The starting design is a largely helical, 92-residue minibinder whose short N-terminal strand lies against its target, a bacterial DUF192 domain-containing protein.

Target sequence: MRINRHLSAWVSAGLLLAALAGQAGGQEVSEHGNPWVRVTVGKVTVQAEAVRTPERLFLGLSYRTGLPEGRGMLFFMPNQEVQNFCMRGMRLPLDLIWISAGRVAGITRNVPPTFPGDLTSPAPVNQVLEVPGGFADRHGIKAGDPVRWQ

Starting binder sequence: MINLGEGSKYGKAFFKALAKYLSEEEFKEAKKFLNSIIDSFEDIEELKKLYKELKEKQREELIEILKELEKDDNPKVRFMARFFSNILKKLE

The two are predicted to dock like this:
């Protein structure tokens, strides 16, 4: 029942423009209120929304109707452990890139939005990067690739 | 996104801890409401309606219990307590 996502996009044209014009390195927030970070995974850079609070970790990319190539969400988990993710409320397919110690620990590829089960990390991880489904294959991302963000 | 449903590691730990603070009847009511937050997260107006349908005493008790659970020894219980506390603030 999220009818007014366009209101978030319209909240402040001046704020959006100022954020784009006046910063370097992800100091602005998205139209959804999440800080931007630039994530480099292997050879590719993703402009990701960063989420850290419990409610934002739970919301994730749910109910989004678009996720452009080169965009994503970086989840900062409270603990390094085997993580359980899901596709509740998703409308788009995702790749989940599991991250531990600044490297890709594994990739769960091209999960359909209707997937009903748990998505379990292959090892203890403390970050997860969600990107469009098929992204990892298109960009040659594999386990062991370096990951950093700024 | 993270799985916080009733059957997840987070949900199981949290509701086990919550049950210690409430009678069986109070727990059933609290659990039903808190699960509605998980199940209908996108529908803020429905959640406000459900929250207002709770008795004032029940809402006050739930807020106080969540504050205690934010201090629980189990980090998953603390995480869930913070999650629910933050949502309840938005429902006021």
């Amino acid at each position: 029942m999220r009818i007014n996502r366009h209101l978030s996009a319209w909240v402040s044209a001046g704020l959006l423009l100022a954020a784009l014009a006046g910063q370097a390195g992800g100091q602005e927030v998205s139209e959804h209120g999440n800080p931007w970070v630039r994530v480099t995974v292997g050879k590719v850079t993703v402009q990701a929304e960063a989420v850290r609070t419990p409610e934002r970790l739970f919301l994730g990319l749910s109910y989004r109707t678009g996720l452009p190539e080169g965009r994503g969400m970086l989840f900062f988990m409270p603990n390094q452990e085997v993580q359980n993710f899901c596709m509740r409320g998703m409308r788009l397919p995702l790749d989940l890139i599991w991250i531990s110690a600044g490297r890709v620990a594994g990739i769960t590829r091209n999960v359909p939005p209707t997937f009903p089960g748990d998505l379990t990390s292959p090892a203890p991880v403390n970050q997860v990067l969600e990107v469009p489904g098929g992204f990892a294959d298109r960009h040659g991302i594999k386990a062991g690739d370096p990951v950093r963000w700024q | 996104m993270i799985n916080l449903g009733e059957g997840s590691k987070y949900g199981k730990a949290f509701f086990k801890a919550l049950a210690k603070y409430l009678s069986e009847e109070e727990f059933k009511e609290a659990k039903k409401f808190l699960n509605s937050i998980i199940d209908s997260f996108e529908d803020i107006e429905e959640l406000k309606k459900l929250y207002k349908e709770l008795k004032e005493k029940q809402r006050e008790e739930l807020i106080e219990i969540l504050k205690e659970l934010e201090k629980d020894d189990n980090p998953k219980v603390r995480f869930m307590a913070r999650f629910f506390s933050n949502i309840l603030k938005k429902l006021e």

The binder's first three residues form backbone hydrogen bonds with target Cys86, Leu57 and Asn84. Binder Met1, Ile2, Leu4, Ile38, Phe41 and Phe83 surround target Phe58, on an exposed helix, while binder Phe79 and Arg82 cover nearby Pro54. All structures and outcomes here are computed predictions, and none has been measured. Each variant edits the parent, the best design so far.

Changing phenylalanine 41 to tyrosine and leucine 50 to glutamate gives far better predicted binding. The ring at binder loop position 41 still rests on target Phe58 and Leu59, and its new hydroxyl can account for a hydrogen bond to target Glu55. That glutamate also gains a salt bridge with binder Lys90, while losing its bond to binder Asn86. Position 50 has no steady target contact, so tyrosine is the likelier cause. Both edits carry forward.

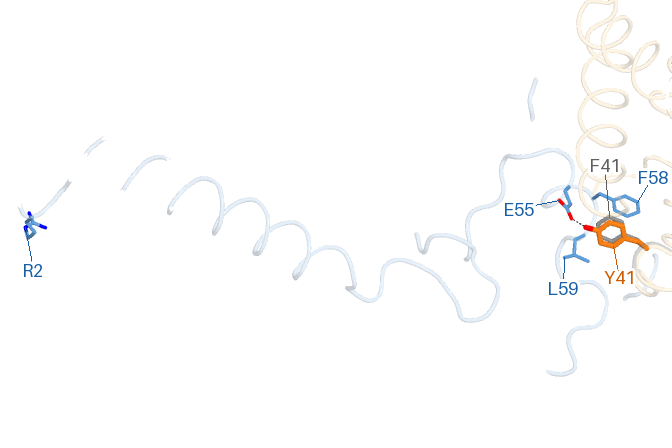
Phenylalanine 41 to tyrosine near target Glu55, Phe58 and Leu59, with the old side chain gray, the new one orange and target residues blue. These views use one predicted model apiece and draw its polar contacts as dashes; a bond that most other predictions lack is treated as absent in the text.

A variant with isoleucine 2 to tyrosine, lysine 9 to isoleucine, isoleucine 38 to serine and arginine 82 to glutamate is far inferior by the score. It has no reliable pose, so its contacts are unknown. In the parent, Ile2 fits against target Leu57 and Met77, where tyrosine may be too bulky, and Ile38 covers target Phe58 as a small serine hardly could.

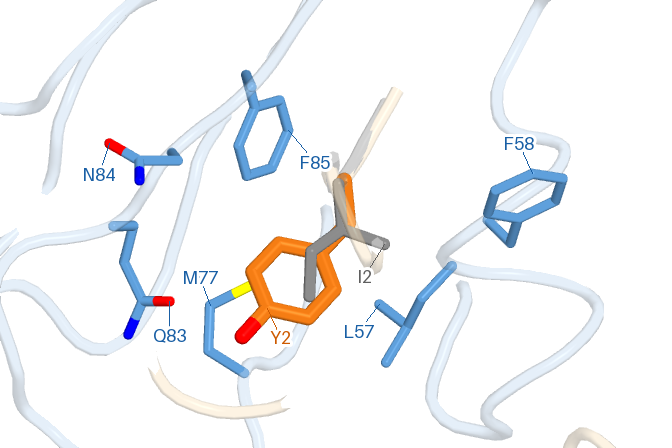
Isoleucine 2 to tyrosine near target Leu57, Phe58 and Met77.

Lysine 9 to arginine with tyrosine 41 to histidine is predicted to bind far worse. Arginine preserves the hydrogen bond to the backbone of target Val82. Histidine, however, keeps only target Phe58, losing Leu59 and Glu55, and binder Lys90 loses its salt bridge. The shorter side chain probably cannot span this site.

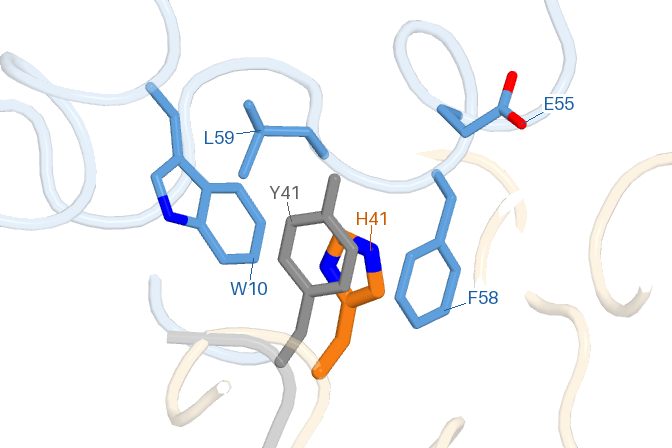
Tyrosine 41 to histidine near target Glu55, Phe58 and Leu59.

With glutamate 42 to aspartate and lysine 90 to tyrosine, predicted binding is far worse. The model cannot place this binder with confidence. Aspartate may fall short of target Tyr63, which Glu42 touches, and tyrosine lacks the charge that pairs Lys90 with target Glu55.

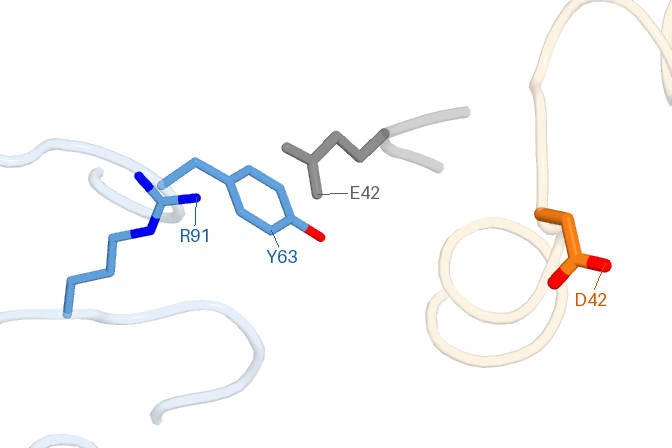
Glutamate 42 to aspartate, overlaid on the earlier pose, near target Tyr63 and Arg91.

Isoleucine 38 to lysine plus phenylalanine 83 to glutamine scores far below the parent, with no trustworthy pose. Both original side chains lie against target Phe58, and Phe83 also covers Pro54 and Glu55. Polar replacements plausibly weaken this hydrophobic cluster.

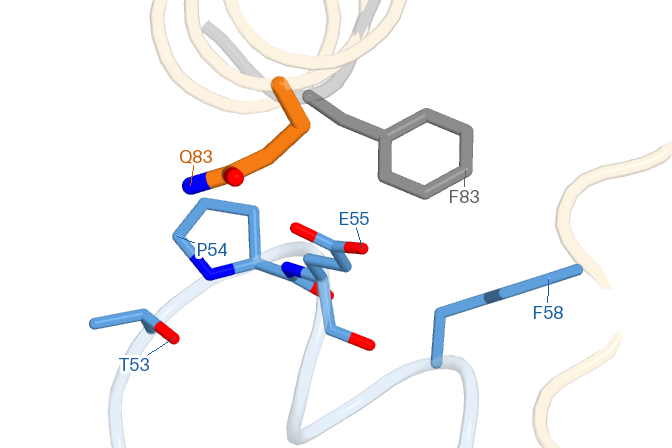
Phenylalanine 83 to glutamine, overlaid on the earlier pose, near target Pro54, Glu55 and Phe58.

The next variant combines isoleucine 2 to leucine, isoleucine 38 to leucine, arginine 82 to isoleucine and isoleucine 87 to methionine, and is predicted to bind far worse. Its placement is uncertain. The original residues touch target Leu57, Phe58, Pro54 and Glu55, respectively. Every replacement is hydrophobic, suggesting that shape matters as well as greasiness.

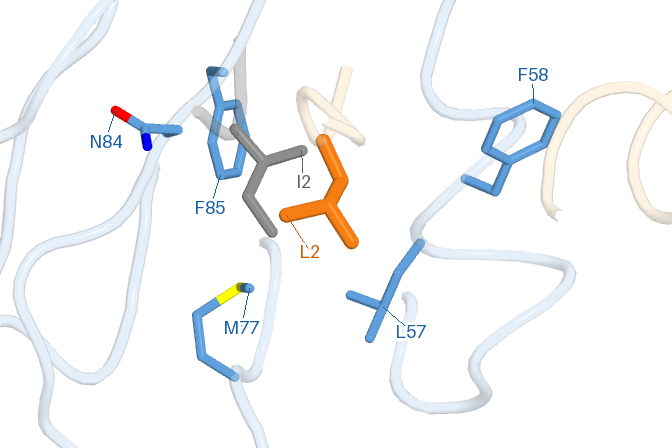
Isoleucine 2 to leucine near target Leu57, Phe58 and Met77.

Tyrosine 41 to aspartate, glutamate 42 to lysine, glutamate 45 to lysine and proline 75 to glutamate together are inferior by the score. Asp41 gives up target Glu55, Phe58 and Leu59, and Lys42 leaves Tyr63. Glu75 gains a hydrogen bond to target Asn79 but sits near the like-charged Glu81, while position 45 stays out of contact. Lost packing and repulsion may both contribute.

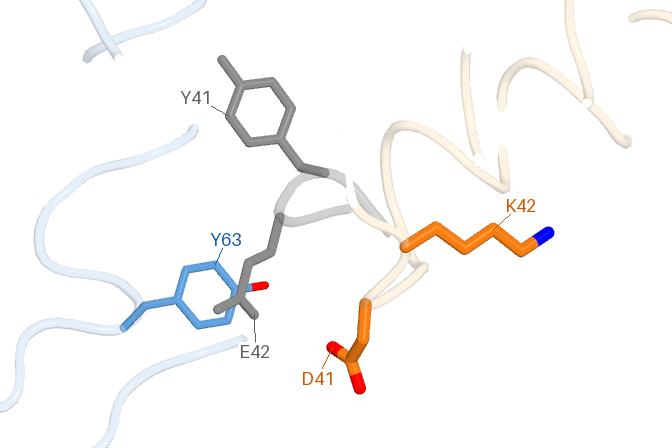
Tyrosine 41 to aspartate and glutamate 42 to lysine near target Tyr63, with the old binder overlaid on the new pose.

Predicted binding is far worse with leucine 4 to valine, isoleucine 38 to tyrosine, glutamate 42 to arginine and lysine 90 to tyrosine. The first three keep their partners, target Phe58 or Tyr63. Tyr90 trades the Glu55 salt bridge for target Leu16, Ala19 and Leu20, and binder Met1 loses target Phe75, Met87 and Met90. The new contacts seem a poor substitute.

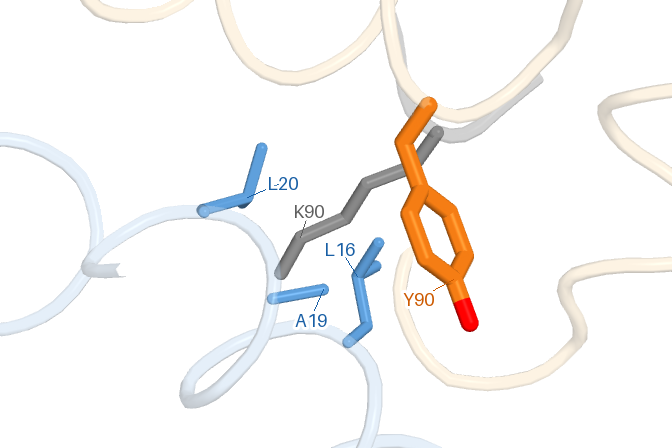
Lysine 90 to tyrosine near target Leu16, Ala19 and Leu20, with the old binder overlaid on the new pose.

Leucine 88 to isoleucine, on its own, is far inferior by the score and leaves the pose in doubt. Binder Leu88 has no steady target contact, so the interface offers no explanation. Isoleucine branches close to the backbone and may disturb the binder's last helix.

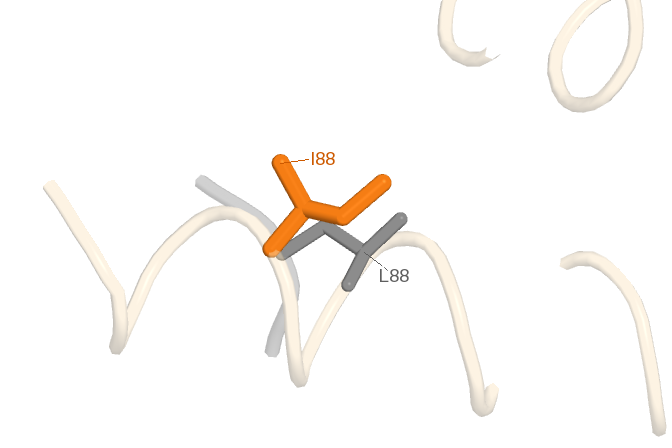
Leucine 88 to isoleucine in the binder, overlaid on the earlier pose.

A variant carrying glutamate 46 to lysine, lysine 55 to serine, arginine 82 to glutamine and asparagine 86 to aspartate is predicted to bind better. Binder positions 46 and 55 make no steady target contact, Gln82 rests on target Pro54 as arginine did, and Asp86 only grazes target Glu55. These contacts do not explain the gain. All four edits join the parent.

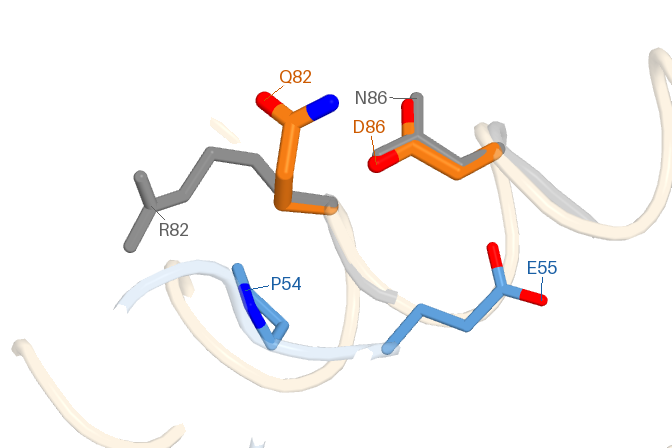
Arginine 82 to glutamine and asparagine 86 to aspartate near target Pro54 and Glu55, with the old binder overlaid on the new pose.

Tyrosine 41 to phenylalanine, glutamate 42 to glycine, lysine 46 to glutamate and glutamine 82 to glutamate make predicted binding worse. Phe41 retains target Phe58 and Leu59 but cannot hydrogen-bond to Glu55, and Gly42 loses a hydrogen bond to target Tyr63. Glu82 still touches target Pro54, and position 46 remains out of contact. The missing bonds are plausible causes.

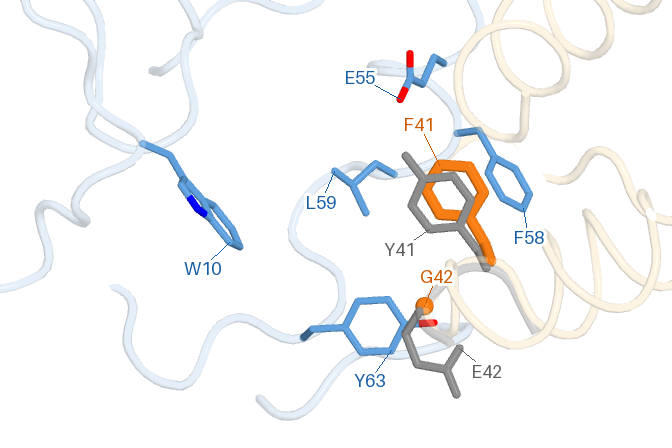
Tyrosine 41 to phenylalanine and glutamate 42 to glycine near target Glu55, Phe58, Leu59 and Tyr63.

The pairing of tyrosine 41 to methionine and serine 85 to alanine is inferior by the score. Methionine reaches target Glu55 and Phe58 but loses the hydrogen bond and Leu59. Binder position 85 makes no steady contact, which again points toward the value of tyrosine.

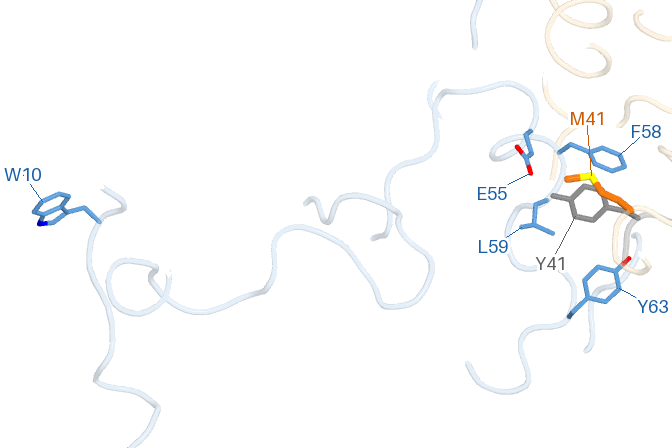
Tyrosine 41 to methionine near target Glu55, Phe58 and Leu59.

Isoleucine 38 to leucine, phenylalanine 79 to glutamine, phenylalanine 83 to methionine and isoleucine 87 to threonine are together predicted to bind far worse. Leu38 keeps target Phe58, and position 87 only brushes Glu55 before and after. Gln79, though, loses target Leu57, and Met83 loses Phe58. Broad aromatic rings appear to cover this helix better than flexible chains do.

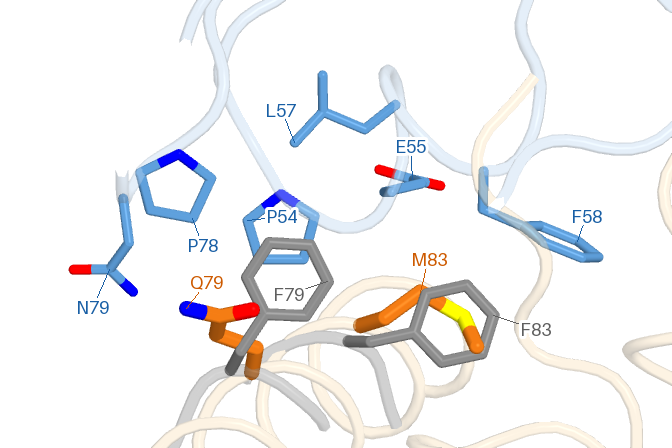
Phenylalanine 79 to glutamine and phenylalanine 83 to methionine near target Pro54, Leu57, Phe58 and Pro78.

Glycine 11 to lysine is superior by the score. Neither residue steadily touches the target, but binder Tyr10 gains a hydrogen bond to target Glu81 and binder Asn3 meets target Phe85, while binder Lys9 releases target Val82. Lysine favors helices more than glycine does and may steady the first helix. The edit is kept.

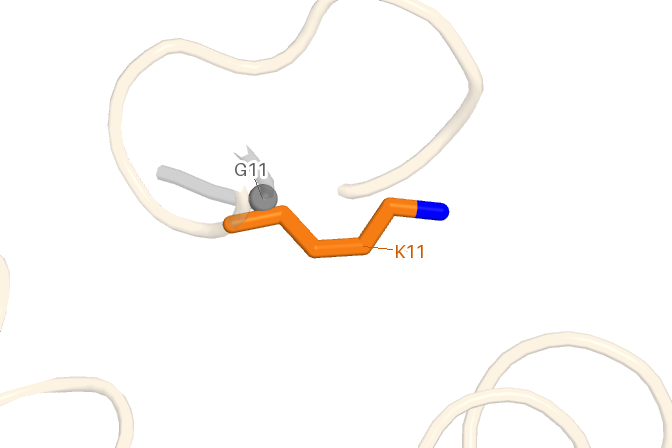
Glycine 11 to lysine in the binder.

Combining leucine 4 to lysine, lysine 76 to arginine, phenylalanine 79 to tryptophan and aspartate 86 to tryptophan gives far worse predicted binding. No dependable pose emerges. Arginine could preserve the salt bridge to target Glu81, but Lys4 would bring charge to target Phe58, and the tryptophans may crowd Pro54 and Glu55.

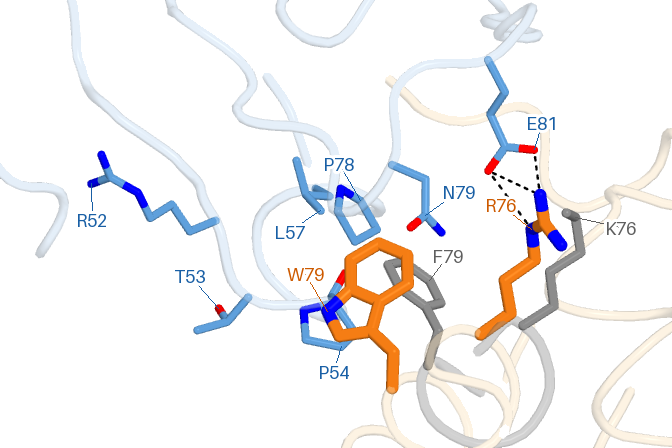
Phenylalanine 79 to tryptophan and lysine 76 to arginine near target Pro54, Leu57, Pro78 and Glu81.

The best design is therefore the Lys11 variant, which also carries Tyr41, Lys46, Glu50, Ser55, Gln82 and Asp86. It has a confidently modelled interface and is predicted to bind far better than the start.

Final binder sequence: MINLGEGSKYKKAFFKALAKYLSEEEFKEAKKFLNSIIDSYEDIEKLKKEYKELSEKQREELIEILKELEKDDNPKVRFMAQFFSDILKKLE

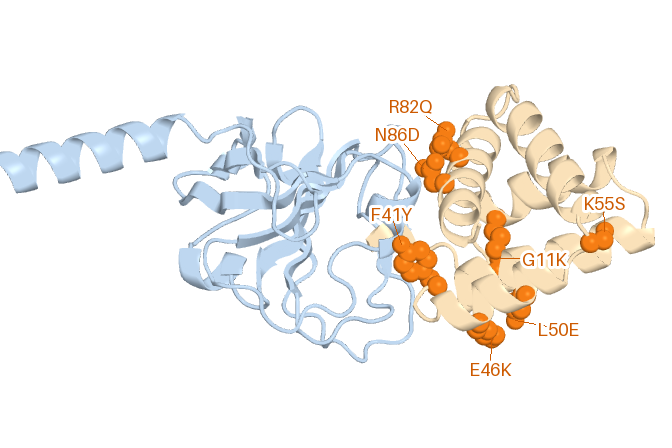
The final complex, with the target pale blue, the binder pale orange and side chains that differ from the start as orange spheres.

Against this target, the predictions favor an N-terminal strand held by backbone hydrogen bonds, with Met1 and Ile2 supplying hydrophobic packing. They favor binder Leu4, Ile38, Phe79 and Phe83 over the patch formed by target Pro54, Leu57 and Phe58. At position 41 they prefer tyrosine, which both covers target Phe58 and Leu59 and hydrogen-bonds to Glu55. Around the rim, binder Lys90 pairs with target Glu55, Lys76 and Tyr10 with Glu81, and Glu42 with Tyr63.

The predictions disfavor polar or charged side chains in the hydrophobic cluster and the loss of those rim partners, although most of this evidence comes from combined edits. Positions outside the interface matter too: the models favor lysine over glycine at binder position 11, and leucine over isoleucine at 88.